The target is 30S ribosomal protein S8 from Culex pipiens.

Target sequence: MTKNNLTNDLRKLQSTLKSKKPIQLDNNQLKSCLIAEKLAKNAANGKIIINSEVQKIVMVKPKPIKKKKIVDFLKSSRILPTITGHVLMSTTRGLMTHHQAIQDQTGGIILAIIY

Starting binder: PSEVEREILEIEEEFEKLGLNSNLQILEVEDDGKKGYALVIFLMGKAPVFEVNSKEEAVEAGRRFLRRVERVLNQ

Co-folded model of the target and the binder:
Amino acid sequence: MTKNNLTNDLRKLQSTLKSKKPIQLDNNQLKSCLIAEKLAKNAANGKIIINSEVQKIVMVKPKPIKKKKIVDFLKSSRILPTITGHVLMSTTRGLMTHHQAIQDQTGGIILAIIY
Amino acid sequence: PSEVEREILEIEEEFEKLGLNSNLQILEVEDDGKKGYALVIFLMGKAPVFEVNSKEEAVEAGRRFLRRVERVLNQ
Repeated sequence: MTKNNLTNDLRKLQSTLKSKKPIQLDNNQLKSCLIAEKLAKNAANGKIIINSEVQKIVMVKPKPIKKKKIVDFLKSSRILPTITGHVLMSTTRGLMTHHQAIQDQTGGIILAIIY
Repeated sequence: PSEVEREILEIEEEFEKLGLNSNLQILEVEDDGKKGYALVIFLMGKAPVFEVNSKEEAVEAGRRFLRRVERVLNQ
């Protein structure tokens, strides 16, 4: 019920990917997460605009992932020539991407992919 | 474990032999009402994404990515 505002907000973002029009998000954790990851920016009247480099937001059937499976760093960028996404997760420390989850060494539930 | 799950574990083991921690997640995804799958490879703080039409295609995408990594590391 109140937790459905995340899904509603993600679908709003999906609908504006091409237009990049400012939208109001109801989920403050999602808004903060998108801005922190530079996937969105603040606009007038508390609205946000999704960044132009974001091409797609896909919804994921919620799937748990354990903290030990989110690991470590790669020293060479040439190994990852493919499209790299941001994996949105619900964790005990709140809503975050896999980047933050790796840093916090926490598992969670995968909810969406933004790329 | 299912056949797909076993194959995913094999790919993760191959990454480990290369000295790389990885986790491959086959996710059921939906975009604009169209259902499908995505393979996400958590590798070194990055998450390469491969959209596919089946779990079997996800496994094959994972094997292709592993072979690419092997080629890069062997140069």

All structures and effects on binding described here come from computer predictions of the interface, and none has been measured.

What happens when the binder's loop residue M44 shrinks to serine? The methionine packs on the target's F73 and pairs its backbone with L74. M44S is predicted to improve binding and enters the reference, the best design so far, against which the next round is judged. The serine gives up those contacts and makes a backbone hydrogen bond to the target's D72. A small polar residue may let the two loops settle together more easily.

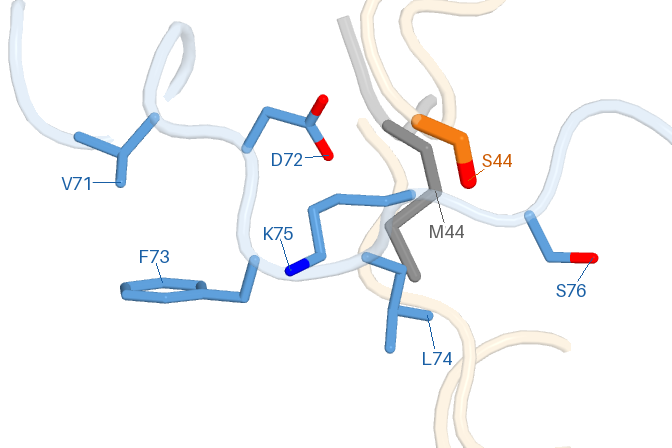
M44S beside target residues V71 to S76, with the old side chain gray, the new one orange and the target's residues blue. Only one of the repeated predictions is pictured each time, with dashes for its possible hydrogen bonds; the text goes by what most predictions agree on, which may be fewer bonds.

Does V72I matter, in the binder's second helix, where the valine only grazes the target's I79? The result is a better predicted binder, and the mutation is kept. The isoleucine has no steady target contact, but elsewhere the binder's N21 gains a hydrogen bond to the backbone of the target's D72, while N23 and F42 pack on the target's F73. The benefit may be indirect, through a small shift in how the binder sits.

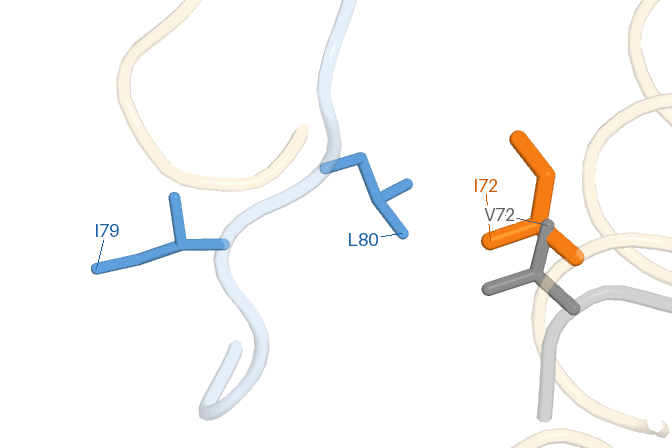
V72I with the target's I79 and L80.

Is there room for a hydroxyl on F42? This ring, on the binder's second strand, lies against the target's I65, F73, V87 and H98. F42Y brings a large predicted loss, and phenylalanine stays. No reliable bound arrangement emerges for the tyrosine variant, so its contacts cannot be read. Plausibly, this mostly nonpolar pocket lacks the space or the hydrogen-bond partner that a hydroxyl needs.

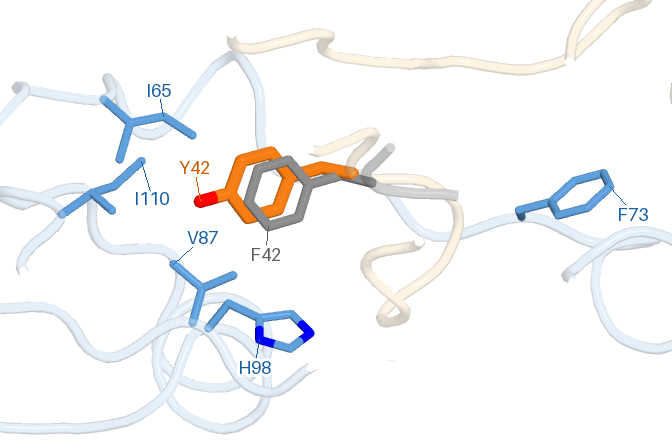
F42Y with the target's I65, F73, V87, H98 and I110.

How does the binder's loop respond to A47D? The alanine hydrogen-bonds through its backbone to the target's T84 and G85, and rests on H98. The mutation is expected to hurt badly and is dropped. Aspartate still touches H98 and even hydrogen-bonds to it, but the links to T84 and G85 vanish, as does the bond from the binder's K46 to the backbone of the target's L80. A larger side chain probably keeps the two backbones from meeting.

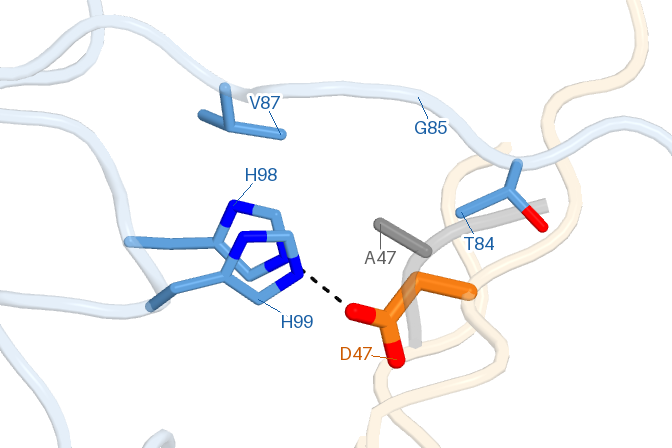
A47D with the target's T84, G85, V87, H98 and H99.

Can a branched hydrocarbon stand in for the binder's F42 among the target's I65, F73, V87 and H98? F42I makes a poorer predicted binder, so the reference is unchanged. Isoleucine packs on the target's I70 instead. The binder's G45 and V69 pick up contacts, but N21, N23 and K46 lose some. The pocket seems to need the reach and flat shape of the ring as well as its nonpolar character.

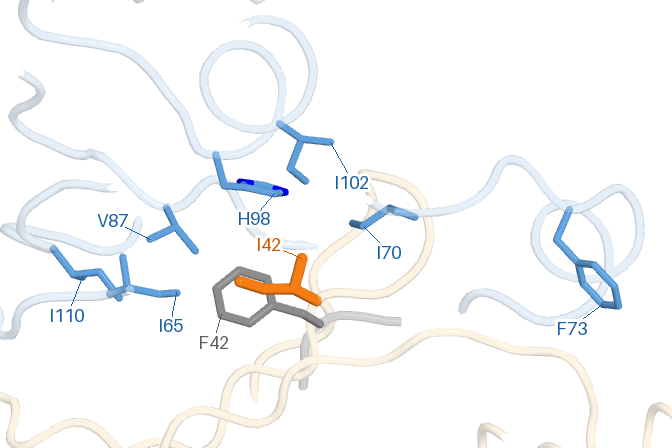
F42I with target residues including I65, I70, F73, V87 and H98.

What about L73V, which shortens a leucine in the binder's second helix that leans on the target's R78? It is predicted to be neutral and is not carried forward. Valine makes no lasting contact with the target, and the binder's N21 and N23 let go of the target's D72 and F73. These contacts appear to be dispensable, which also cautions against using them to explain the gain from V72I.

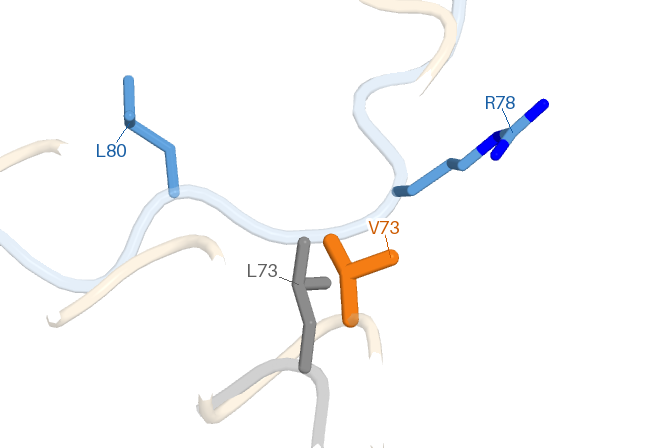
L73V with the target's R78 and L80.

How would L27D fare on the binder's first strand? The leucine nestles among the target's V60, K63, I110 and I113. The mutation is predicted to be strongly deleterious and is discarded, and the complex can no longer be modelled with confidence. Although K63 offers a positive charge, the rest of the patch is hydrocarbon. Aspartate would likely lose the leucine's packing and pay to shed its water too.

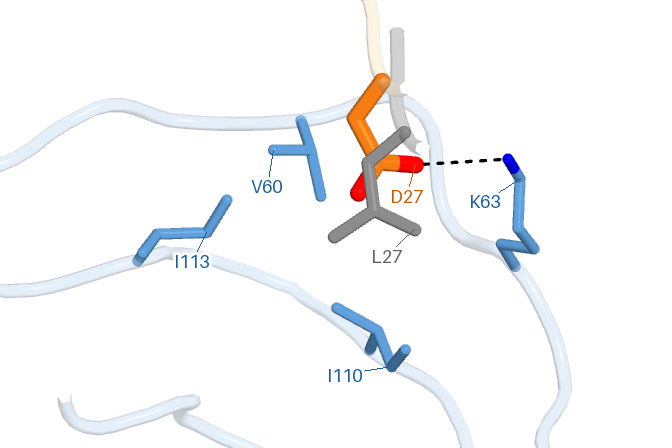
L27D with the target's V60, K63, I110 and I113.

Would L27A, small and uncharged, suit the same target patch of V60, K63, I110 and I113? It is predicted to impair binding severely, and leucine remains. Alanine just brushes V60 and K63 and reaches neither isoleucine, while the binder's Q25 trades its hydrogen bond to K63 for simple packing. Together with the aspartate result, this suggests that the site needs nonpolar bulk to fill it.

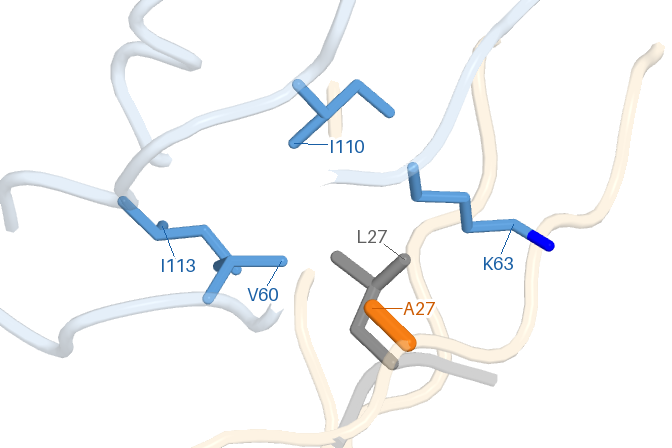
L27A with the target's V60, K63, I110 and I113.

What does reversing a charge do one residue along the strand? The binder's E28 pairs backbone to backbone with the target's K61 and also packs against it. With E28R the predicted loss is large, so glutamate is retained. The pairing and packing both survive, but arginine puts a positive charge close to the lysine's own. Repulsion, in place of a favorable opposite charge, is the likely cause.

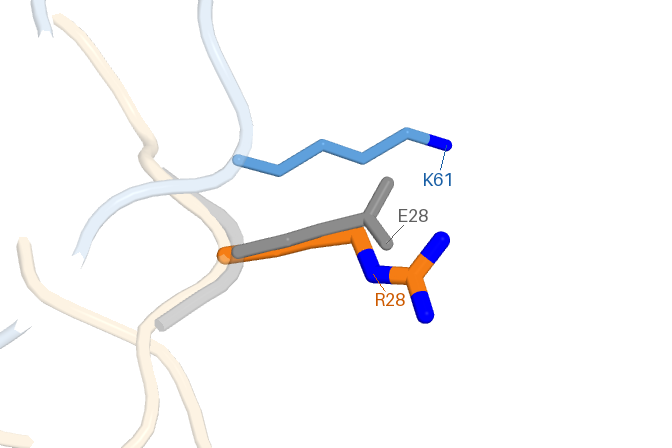
E28R with the target's K61.

Does a nonpolar side chain suit position 23 of the binder's first strand, where asparagine touches the target's K69 and F73? N23L is expected to hurt and is set aside. Leucine keeps K69 and swaps F73 for I65, while farther off the binder's D31 leaves the target's V58 and K46 loses its bond to L80. The different side chain may nudge the binder out of position, though the local contacts give no clear explanation.

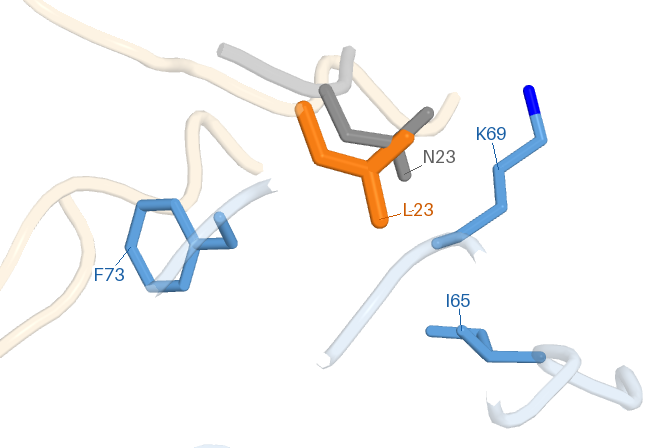
N23L with the target's I65, K69 and F73.

Could the binder take a neutral amide at A47, whose backbone holds the target's T84 and G85 while it packs on H98? A47Q yields a far poorer predicted binder and is rejected. The prediction settles on no dependable placement. Since both glutamine and aspartate do badly here, size is a more likely problem than charge alone.

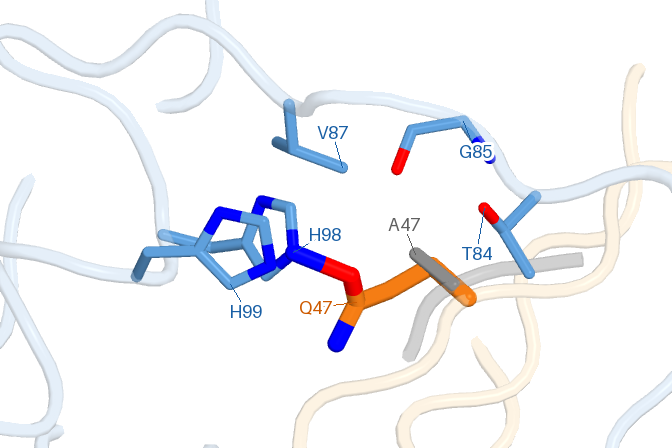
A47Q with the target's T84, G85, V87, H98 and H99.

What is the effect of K46E in the same binder loop? The lysine hydrogen-bonds to the backbone of the target's L80 and packs on T84. The mutation is predicted to be deleterious, and the reference keeps lysine. Glutamate merely packs on L80, and the binder's N23 and F42 come away from the target's F73. A lysine can donate a hydrogen bond to a backbone carbonyl and a carboxylate cannot, which may account for the difference.

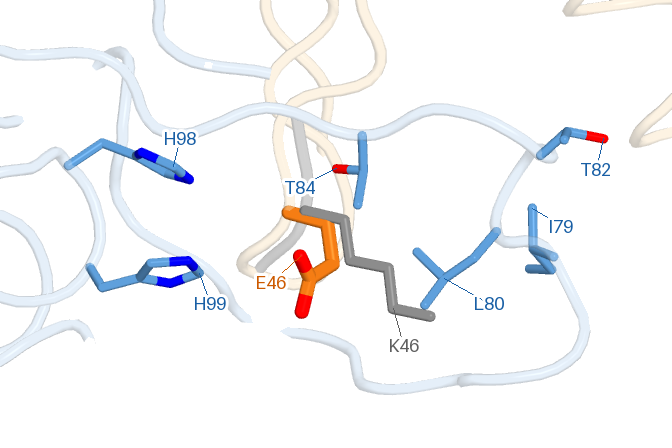
K46E with target residues including L80, T82 and T84.

Does the binder's E28 need a side chain at all, given that it holds the target's K61 through its backbone as well as by packing? E28G is predicted to impair binding greatly and goes no further. Glycine preserves the backbone pairing but loses the packing, and the binder's N21, N23 and D31 shed contacts too. Repulsion therefore cannot be the whole story at this position. The glutamate itself seems to contribute, and flexible glycine may also loosen the strand.

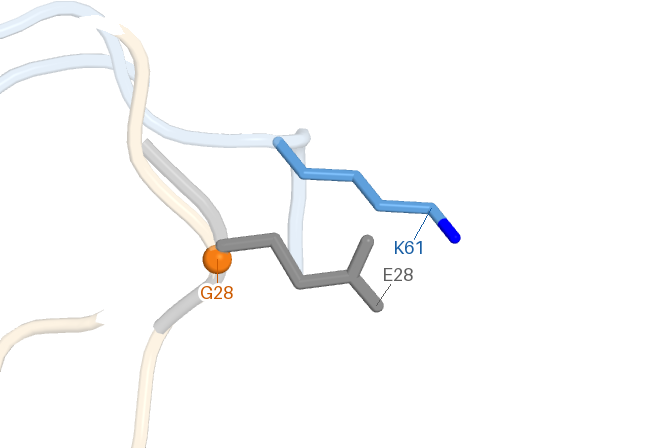
E28G with the target's K61.

Can a change of branching alone make a difference? L43I alters a binder loop residue that packs on the target's L80. It is predicted to be beneficial, and it joins M44S and V72I in the reference. Isoleucine packs on L80 as leucine did, so the contacts do not explain the gain. One possibility is that branching nearer the backbone steadies the loop.

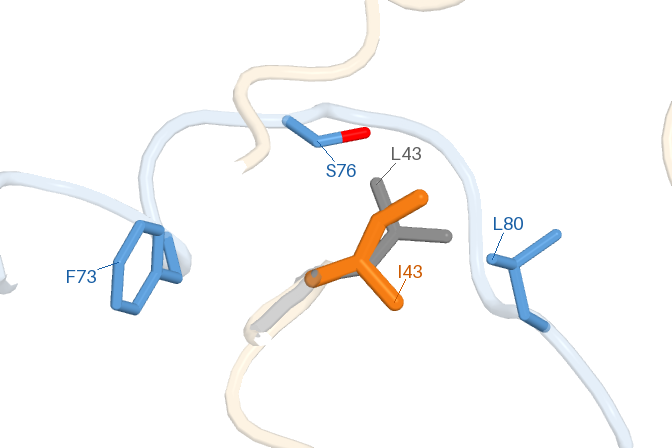
L43I with the target's F73, S76 and L80.

Could histidine do the work of the binder's K46, which now packs on the target's T82 and T84 while bonding to the backbone of L80? K46H is a predicted loss and is not adopted. Histidine only skims the target's I79, P81, T84 and H98, the hydrogen bond is gone, and the binder's F65 parts from T82. As with glutamate, what seems to be missing is a long side chain with a donor at its tip.

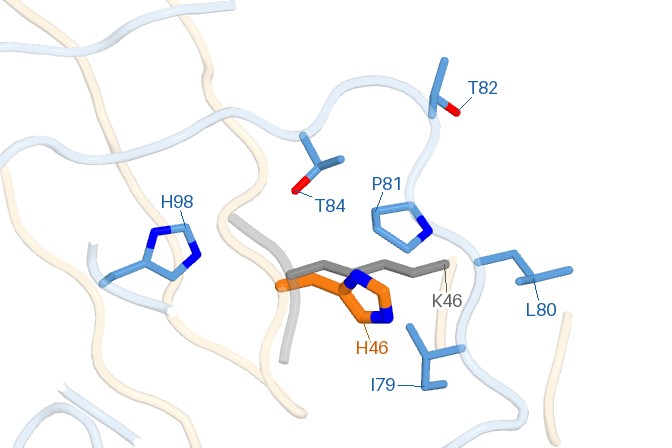
K46H with target residues including I79, L80, P81, T84 and H98.

How does A47Q behave with L43I in place nearby? The binder's alanine still bonds to the target's T84 and G85 and lies against H98. Here too the mutation is expected to hurt greatly, so alanine stays. Again no trustworthy complex is predicted, which suggests that the space remains too tight for glutamine.

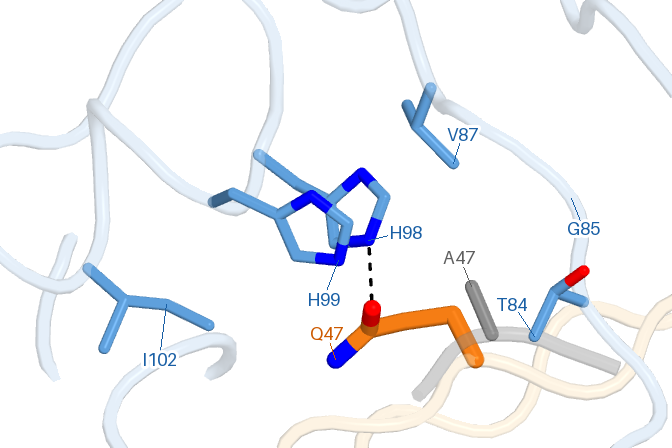
A47Q with target residues including T84, G85, V87, H98 and I102.

What if the binder's N23, which now rests on the target's K69, keeps its amide but grows by one carbon? N23Q gives a much poorer predicted binder and is left behind. Glutamine still packs on K69 and adds a hydrogen bond to its backbone, yet the binder's K46 loses the target's L80 and T84, and F65 loses T82. As with leucine, a local change may shift the binder at the expense of distant contacts. A new hydrogen bond has to be weighed against the rest of the interface.

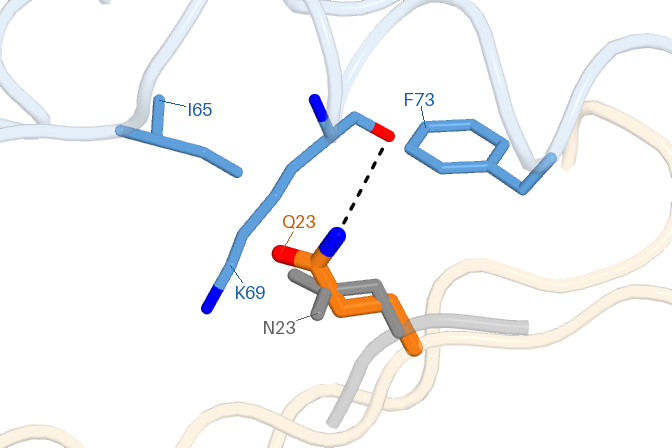
N23Q with the target's I65, K69 and F73.

Is leucine a match for the binder's F42 in the pocket formed by the target's I65, F73, V87 and H98? F42L is predicted to impair binding, and the ring is kept. Of those partners, leucine holds only H98. The binder's L20 and G45 find new contacts, while K46, F65 and I72 lose contacts along the target's L80 to T82. This supports the idea that the pocket fits a plain phenyl ring better than the alternatives tried.

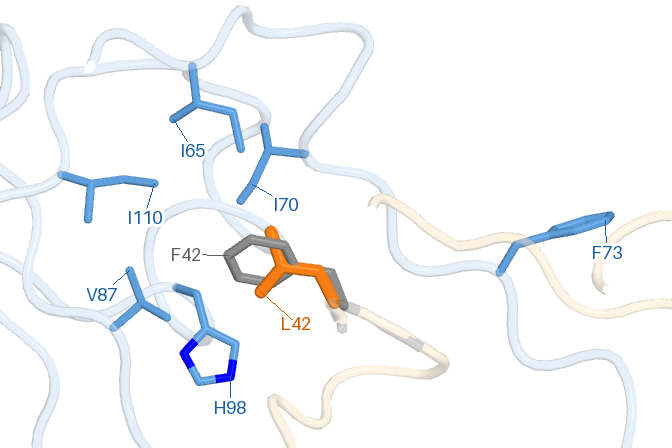
F42L with target residues including I65, F73, V87 and H98.

And how does E28K play out? In the current reference, the binder's glutamate forms a salt bridge with the target's K61 in addition to its backbone pairing and packing. The mutation is predicted to be highly deleterious and is not kept. Lysine maintains the pairing and packing but sets like charges side by side, and the binder's E30 loses its salt bridge to the target's R11. Arginine, glycine and lysine all remove the negative charge beside K61, which is probably their shared weakness.

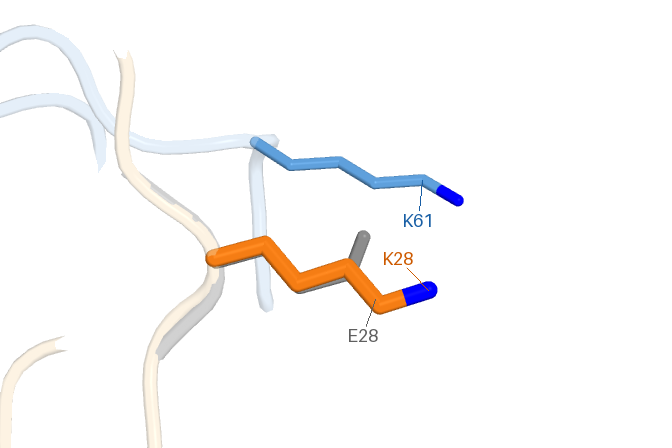
E28K with the target's K61.

The best design overall carries L43I, M44S and V72I. It is a far better predicted binder than the start, and its interface is modelled with confidence. In this model, the binder's I43 packs on the target's L80, S44 hydrogen-bonds to the backbone of R78, and I72 packs on P81.

Final binder: PSEVEREILEIEEEFEKLGLNSNLQILEVEDDGKKGYALVIFISGKAPVFEVNSKEEAVEAGRRFLRRVERILNQ

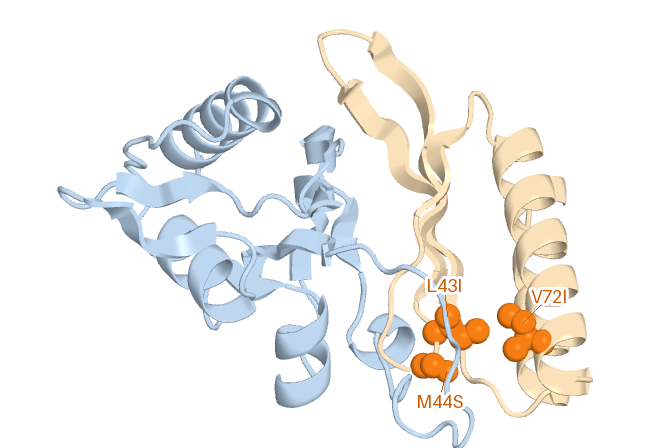
The whole final complex, with the target pale blue, the binder pale orange and the side chains that differ from the start as orange spheres.

For this target, the predictions favor a binder strand that pairs with the backbone at the target's M59 and K61. That strand should carry leucine at position 27 to fill the patch around the target's V60, I110 and I113, and glutamate at 28 to face K61. The binder's E30, D31 and E51 add modelled salt bridges to the target's R11 and K56, though none was mutated. Phenylalanine is preferred at 42, against the target's I65, F73, V87 and H98. In the following binder loop, the predictions favor isoleucine at 43, serine at 44, lysine at 46 to reach the backbone of the target's L80, and a small alanine at 47 for close approach to T84 and G85. Isoleucine is preferred to valine at binder position 72, while 73 tolerates valine as well as leucine.

The predictions argue against a small or charged residue at binder position 27, a positive charge or glycine at 28, and tyrosine or a branched aliphatic residue at 42. They also disfavor glutamate or histidine at 46, larger polar side chains at 47, and exchanging the compact asparagine at 23 for leucine or glutamine.